User: A lone cysteine sits on a strand in the middle of the site, among largely hydrophobic neighbours. The target is the PRC barrel domain of ribosome maturation factor RimM from Synechococcus sp., and the binder is a nanobody, numbered sequentially rather than by an antibody scheme.

Target sequence: DGEFHVRDLQGLSVRLDTESDPIGVVVDLHHGGNDLLEIELKADGRRCLVPFVDAIVPQVELEEGWLLITPPKGL

Starting nanobody: EVQLVESGGGLVQPGGSLRLSCAASGFENFYVLVIGWVRRAPGKGEELVAYLLTFNGDTWYADSVKGRFTISADISKNTAYLQMNSLRVEDTAVYYCARWAISIEEGLLGDYWGQGTLVTVSS

Computed backbone of the complex, before any changes:
Amino acid sequence: DGEFHVRDLQGLSVRLDTESDPIGVVVDLHHGGNDLLEIELKADGRRCLVPFVDAIVPQVELEEGWLLITPPKGL
Amino acid sequence: EVQLVESGGGLVQPGGSLRLSCAASGFENFYVLVIGWVRRAPGKGEELVAYLLTFNGDTWYADSVKGRFTISADISKNTAYLQMNSLRVEDTAVYYCARWAISIEEGLLGDYWGQGTLVTVSS
Repeated sequence: DGEFHVRDLQGLSVRLDTESDPIGVVVDLHHGGNDLLEIELKADGRRCLVPFVDAIVPQVELEEGWLLITPPKGL
Repeated sequence: EVQLVESGGGLVQPGGSLRLSCAASGFENFYVLVIGWVRRAPGKGEELVAYLLTFNGDTWYADSVKGRFTISADISKNTAYLQMNSLRVEDTAVYYCARWAISIEEGLLGDYWGQGTLVTVSS
């Protein structure tokens, strides 16, 4: 199932690949036509918006406490 | 080097229209996720006005501008637009274009902003 509530996502670490340290943490989920993750970056505390769709966030690991952002090839 | 440059701001009467442009350069090795327009009015702080999702073209608008403003992008020109119709005094602000993107070379997620363009709506 692809449905997540904001409470399930808040606090998850954000990775850009499975082998590297997280680059930030999910702080909010914004609803609209598509859901957007709001991510606070570890390096400088800035907030970024990332579309919460399988093509951009292919893996969400609730039990391990992280999600992966990886843009599809060829974009 | 990444650069976003806004243009098209100015003085306009209530009920008028303006088209803002945001020319982008330096994003050849980025995956741009969201293109947006943010405004800062005196004493009101920052307001996300509109965004466009690059992966499917979907748009979103703040309630304060819905039905009056339209965001669009011309990928071939690396340019985003904000068409602003039926302008009101309350729309007076500095308008910034923004991009939220992943640097492919560095593997970093970041936010990127232009210098801003002033829109003044006054009779």

How do they meet?

Expert: All structures and binding outcomes here are computed, not measured. In the binder's CDR3, Trp100 and Leu109 both lie against that cysteine, target Cys48, while binder Asp111 pairs with target Arg46. CDR1 covers target Pro51, Pro71 and Pro72, and CDR2 reaches target Asn34, Leu36 and Val53. Each nanobody mutant is compared with the parent sequence, meaning the best design so far.

User: Consider Tyr31Trp with Trp100Ile. Does the pair raise, lower, or preserve binding?

Expert: It lowers predicted binding sharply. In the parent sequence, Tyr31 rests on target Pro71 and Pro72, and binder Trp100 on target Cys48 and Leu49. The mutant cannot be placed reliably, so neither substitution can be singled out.

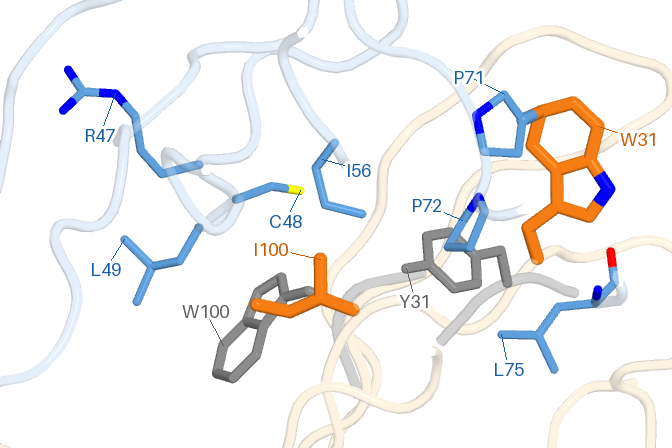
Tyr31Trp and Trp100Ile near target Cys48, Leu49, Pro71 and Pro72, with old side chains gray, new ones orange and target residues blue. Throughout, dashed lines are the polar contacts of just the one model drawn; the description keeps to bonds found in a majority of the models.

User: Is Tyr31Arg with Leu53Gln an improvement or a regression?

Expert: A large predicted regression. Binder Tyr31 normally meets the target's proline pair, and binder Leu53 meets target Asn34 and Leu36. Making both more polar may sacrifice hydrophobic packing, though there is no trustworthy model of the mutant complex to show it.

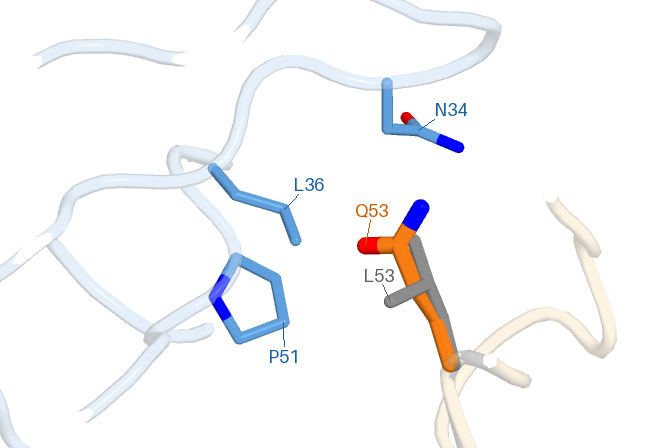
Leu53Gln overlaid on the parent's pose, near target Asn34, Leu36 and Pro51.

User: Is Val34Phe with Asn56Leu likely to strengthen binding?

Expert: No, it is predicted to weaken it greatly. Binder Val34 sits against target Pro51, while binder Asn56 only grazes target Asn34. A phenyl ring may be too bulky for the valine's space, but the mutant's placement is uncertain and either substitution could be responsible.

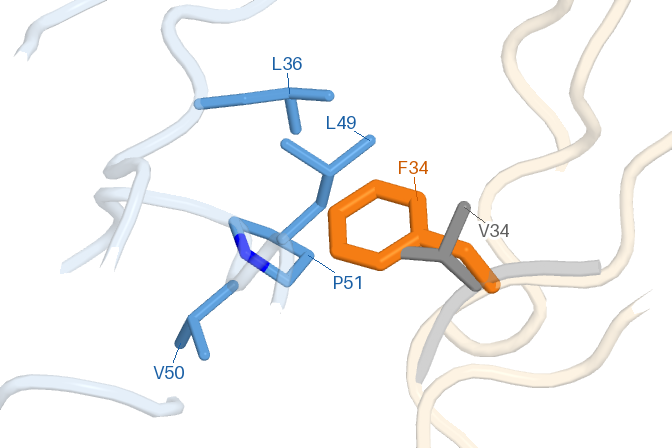
Val34Phe overlaid on the parent's pose, near target Leu36, Val50 and Pro51.

User: Good or bad for binding: Leu108Glu with Asp111Ser?

Expert: Good, by prediction, and both enter the parent sequence. Binder position 111 gives up its salt bridge to target Arg46 but stays against that residue. The serine hydrogen-bonds to target Arg46 through its own backbone and also bonds to the backbone of target Arg47, so a small polar residue may fit this strand better. Binder position 108 only brushes target Leu16 before and after, although its share of the gain cannot be separated.

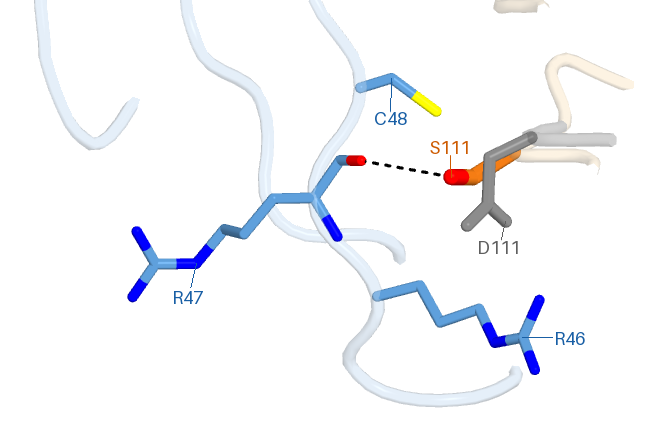
Asp111Ser beside target Arg46, Arg47 and Cys48.

User: Does Gly107Arg help or hurt?

Expert: It helps predicted binding and is carried forward. The CDR3 glycine skims target Leu16, and the arginine lightly touches target Asp17 as well. A positive charge near that acidic loop residue may be favorable, but such faint contacts do not establish the cause.

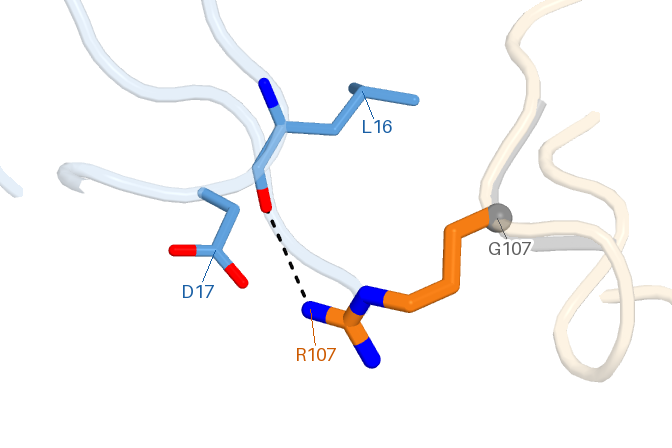
Gly107Arg beside target Leu16 and Asp17.

User: Is Phe55Leu better, worse, or the same as the parent sequence?

Expert: About the same in predicted binding, and it is not adopted. Binder Phe55 covers target Pro51, Val53 and Ile56, whereas leucine only just reaches target Val53, Ala55 and Pro72. Binder Leu53 also leaves target Leu36, and binder Asp58 loses its hydrogen bond to target Asn34. The contacts do not explain why this costs so little.

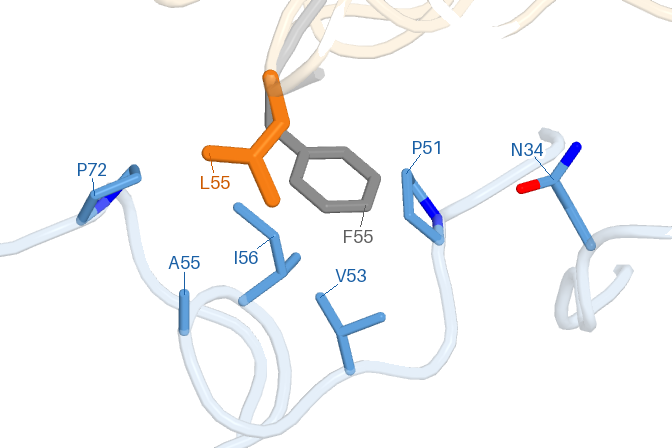
Phe55Leu near target Pro51, Val53, Ala55 and Ile56.

User: Consider Trp100Tyr with Ile104Leu. Does the pair raise, lower, or preserve binding?

Expert: It raises predicted binding, and both join the parent sequence. Binder Tyr100 keeps an aromatic ring on target Cys48 and Leu49, though it lacks the hydrogen bond the parent's tryptophan makes to the backbone of target Arg47. Binder Leu104 settles against target Pro71, where isoleucine has no lasting contact. That extra hydrophobic packing may contribute, but neither substitution appears alone.

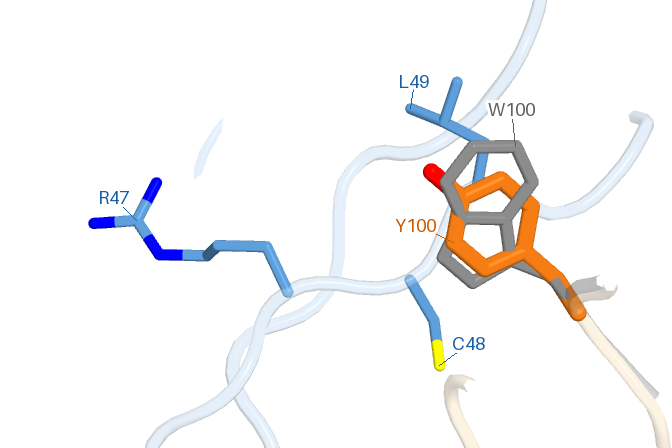
Trp100Tyr beside target Arg47, Cys48 and Leu49.

User: Is Ile102Arg with Ser111Ile an improvement or a regression?

Expert: A severe regression in the predictions, with no dependable binding arrangement. In the parent sequence, Ile102 lies on target Thr70 and Pro71, and binder Ser111 hydrogen-bonds with target Arg46 and Arg47. Either a charge at the packing position or a branched hydrophobe at the polar one could be disruptive.

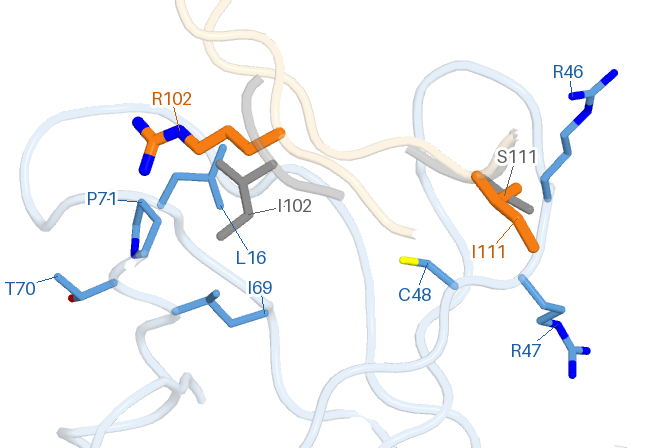
Ser111Ile and Ile102Arg with target Arg46, Arg47, Thr70 and Pro71.

User: Is Asn56Thr likely to strengthen binding?

Expert: No, it is expected to weaken it. The asparagine's light touch on target Asn34 disappears with threonine. Binder Tyr51 gains contact with that residue, but binder Leu53 and Leu104 come away from target Leu36 and Pro71, respectively. The branched threonine may reshape CDR2 and shift how the nanobody sits.

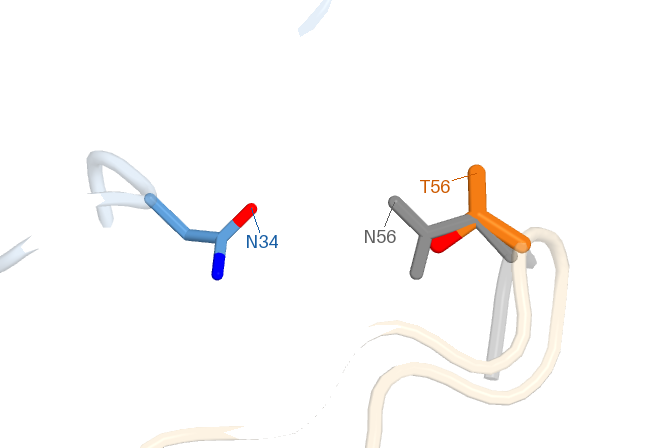
Asn56Thr near target Asn34.

User: Good or bad for binding: Asp58Gly with Ser103Asp?

Expert: Neither, as modelled, so the parent sequence stands. Glycine removes the hydrogen bond from binder Asp58 to target Asn34, and binder position 103 has no persistent contact either way. A salt bridge appears between binder Arg107 and target Asp17, without a net gain.

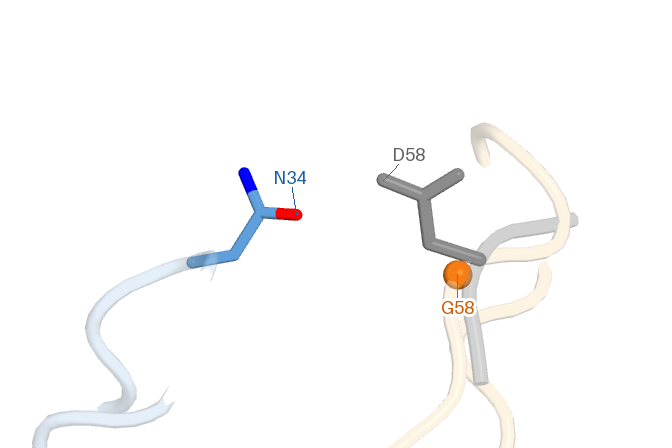
Asp58Gly near target Asn34.

User: Does Tyr31Asn help or hurt?

Expert: It hurts predicted binding. Binder Tyr31 spans target Pro71, Pro72 and Leu75, while asparagine reaches only the first. Binder Leu33 also loses target Pro51, and binder Ile102 loses target Thr70. Aromatic faces stack well on proline rings, and a small amide probably cannot replace that broad surface.

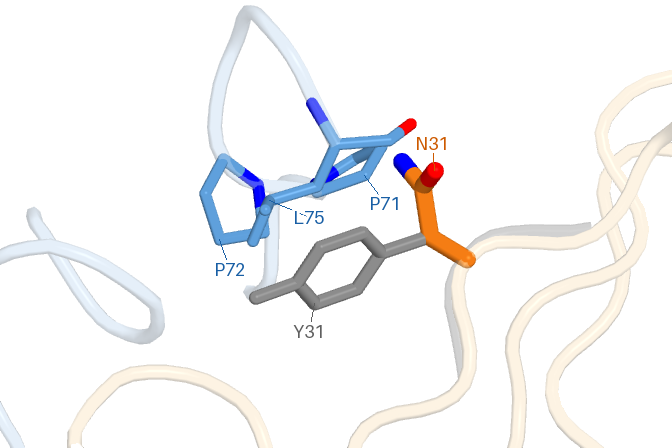
Tyr31Asn beside target Pro71, Pro72 and Leu75.

User: Is Glu108Leu with Leu109Tyr better, worse, or the same as the parent sequence?

Expert: Far worse, by prediction. Binder Leu109 nestles among target Ile23, Ile39, Leu41, Cys48 and Val50, a hydrophobic pocket formed by strands. Tyrosine may be too long and polar for it, although the mutant has no reliable placement and carries a second substitution.

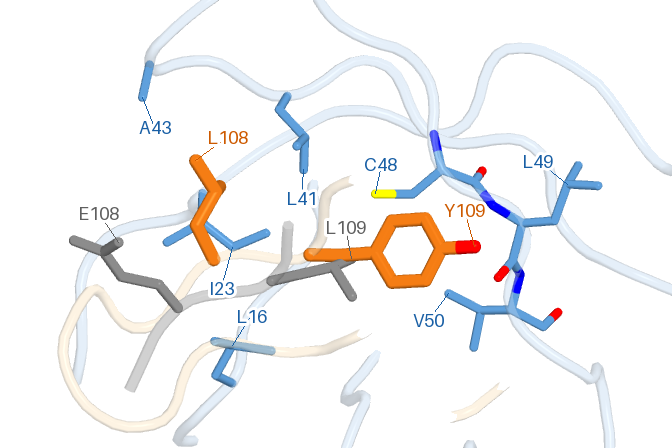
Leu109Tyr and Glu108Leu overlaid on the parent's pose, near target Leu16, Ile23, Leu41 and Cys48.

User: Consider Asp58Gly alone. Does it raise, lower, or preserve binding?

Expert: It preserves computed binding and is not carried forward. The hydrogen bond to target Asn34 again disappears, this time with nothing gained elsewhere. That bond seems to add little, perhaps because water can satisfy both partners equally well.

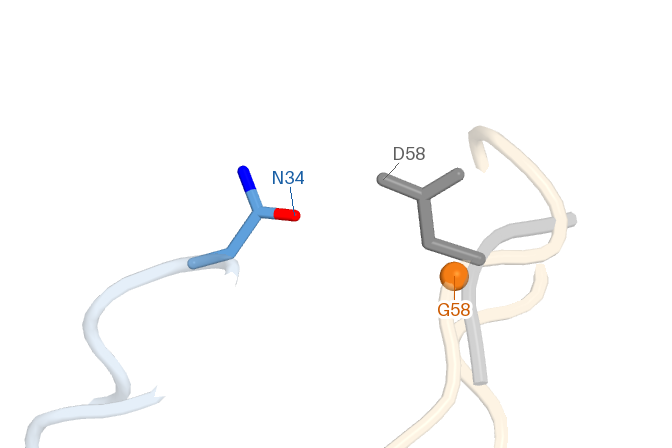
Asp58Gly beside target Asn34.

User: Is Glu106Arg an improvement or a regression?

Expert: Neither; it is predicted to perform on par, and the glutamate stays. Neither side chain engages the target consistently, which probably explains why even a charge reversal is tolerated at this CDR3 position.

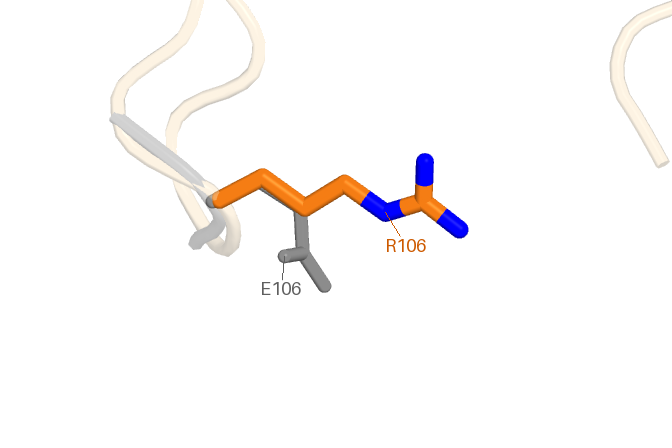
Glu106Arg, with no target residue close enough to show.

User: Is Phe55Val with Asn56Thr likely to strengthen binding?

Expert: No, modelled binding weakens. Valine keeps target Ile56 but misses target Pro51 and Val53, and threonine loses the faint contact with target Asn34. Binder Ser111 also drops its bond to the backbone of target Arg47. Binder Tyr51, Leu53 and Arg107 gain contacts with target Asn34, Pro51 and Asp17, respectively, apparently without compensating. Since Asn56Thr is unfavorable alone, the valine's share is unclear.

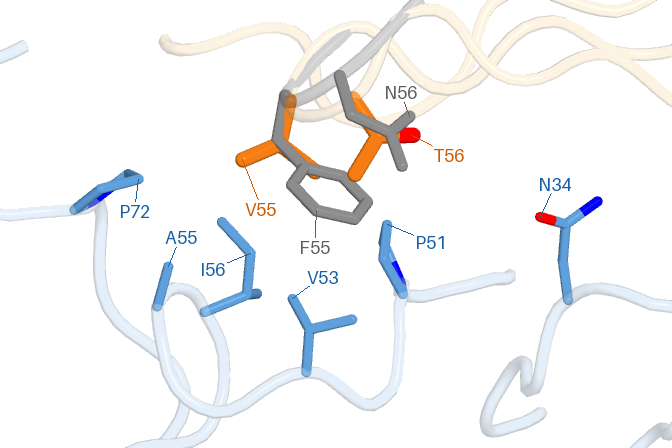
Phe55Val and Asn56Thr near target Asn34, Pro51, Val53 and Ile56.

User: Good or bad for binding: Glu108Asp?

Expert: Neither good nor bad in the predictions, so the parent sequence keeps glutamate. Both acids merely graze target Leu16, so shortening the side chain while keeping its charge appears to disturb little.

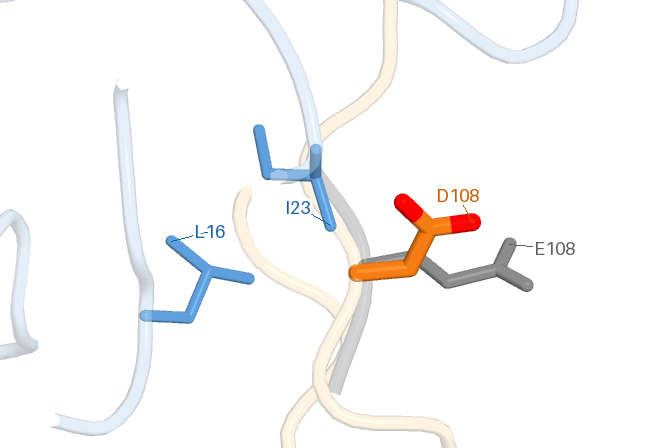
Glu108Asp near target Leu16 and Ile23.

User: Does Glu108Val with Leu109Tyr help or hurt?

Expert: It hurts predicted binding badly. Valine, like glutamate, hardly meets target Leu16. Tyrosine retains target Ile39, Cys48 and Val50 but loses target Ile23 and Leu41, instead lying against target Leu49 and hydrogen-bonding to its backbone.

Elsewhere, binder Leu33 and Ile102 lose target Val50 and Thr70, respectively, binder Leu53 trades target Leu36 for Pro51, and binder Tyr51 bonds to the backbone of target Asn34. This suggests that the ring fits the pocket poorly and displaces the binder. However, both Leu109Tyr mutants also replace binder Glu108 with a hydrophobe, which may contribute.

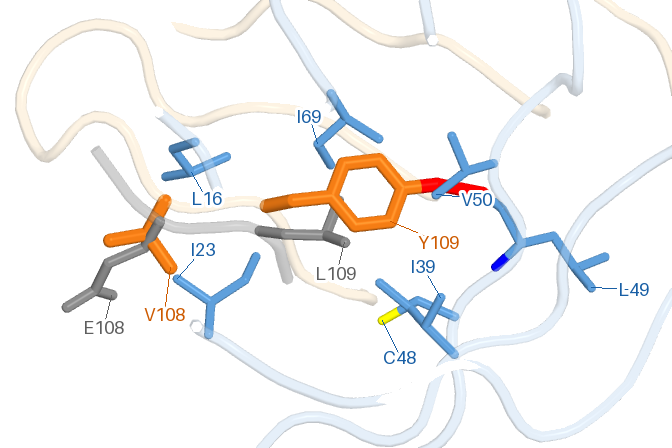
Leu109Tyr and Glu108Val among target Leu16, Ile23, Ile39, Cys48, Leu49 and Val50.

User: Is Asp58Thr with Arg107Tyr better, worse, or the same as the parent sequence?

Expert: Worse, as computed. Threonine reduces the hydrogen bond with target Asn34 to a glancing contact. Tyrosine keeps the bond that the parent's arginine now makes to the backbone of target Leu16, and adds packing there. Because binder position 58 tolerates glycine, losing the positive charge near target Asp17 is a plausible cause, though threonine could have its own cost.

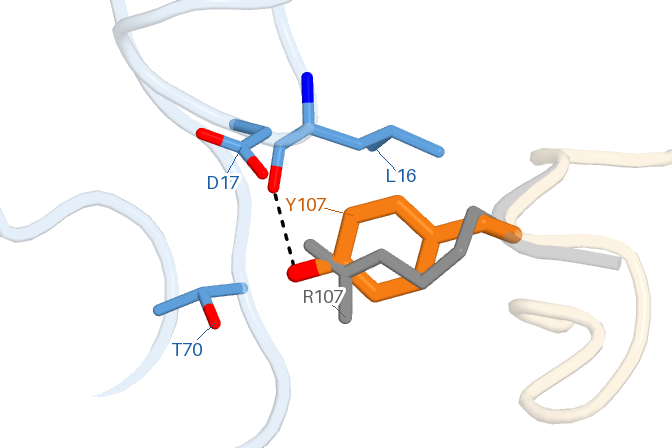
Arg107Tyr near target Leu16, Asp17 and Thr70.

User: Consider Phe55Trp. Does it raise, lower, or preserve binding?

Expert: It lowers predicted binding. Tryptophan covers target Pro51, Val53 and Ile56 just as phenylalanine does, so the contacts offer no explanation. The larger ring may simply fit less comfortably.

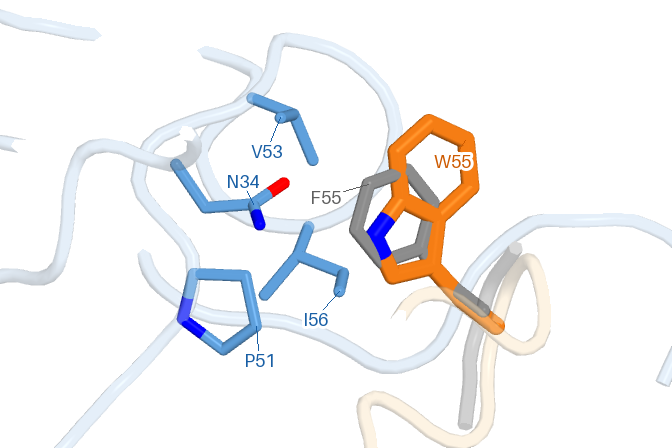
Phe55Trp beside target Pro51, Val53 and Ile56.

User: Which design comes out best, and what does this target want from a binder?

Expert: The best carries Trp100Tyr, Ile104Leu, Gly107Arg, Leu108Glu and Asp111Ser, all in CDR3. Its predicted binding is far better than the starting nanobody's, and its interface is modelled with confidence.

Final nanobody: EVQLVESGGGLVQPGGSLRLSCAASGFENFYVLVIGWVRRAPGKGEELVAYLLTFNGDTWYADSVKGRFTISADISKNTAYLQMNSLRVEDTAVYYCARYAISLEERELGSYWGQGTLVTVSS

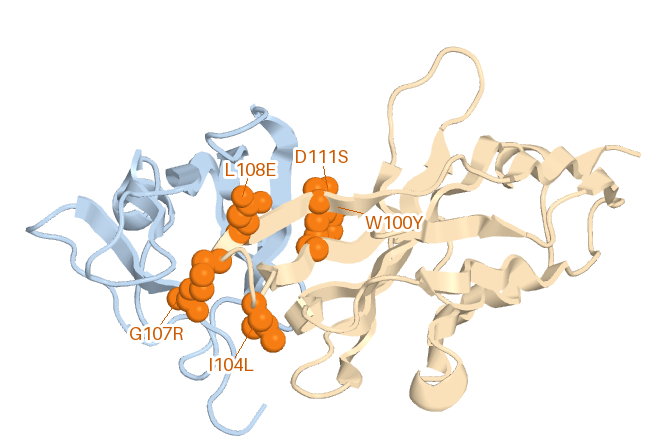
The whole final complex, with the target pale blue, the binder pale orange and side chains that differ from the start as orange spheres.

The predictions favor a hydrophobic centre around target Cys48, with binder Leu109 in the adjoining pocket and an aromatic ring at binder position 100. Around target Pro71, they favor an aromatic Tyr31 and aliphatic Ile102 and Leu104 on the binder. Near target Pro51, the binder keeps Leu33 and the compact Val34, and its position 55 does equally well with phenylalanine or leucine. At the edges, the predictions favor a small polar residue at binder position 111, bonding along the target's strand, and arginine at binder position 107 near target Asp17. Binder positions 58, 103 and 106 show some freedom, and 108 accepts either acid.

The binder substitutions to avoid on their own evidence are Tyr31Asn, Phe55Trp and Asn56Thr. Paired substitutions also argue, less directly, against bulky rings at binder positions 34 and 109, losing the ring at 100, polar or charged side chains at 53 and 102, and a branched hydrophobe at 111.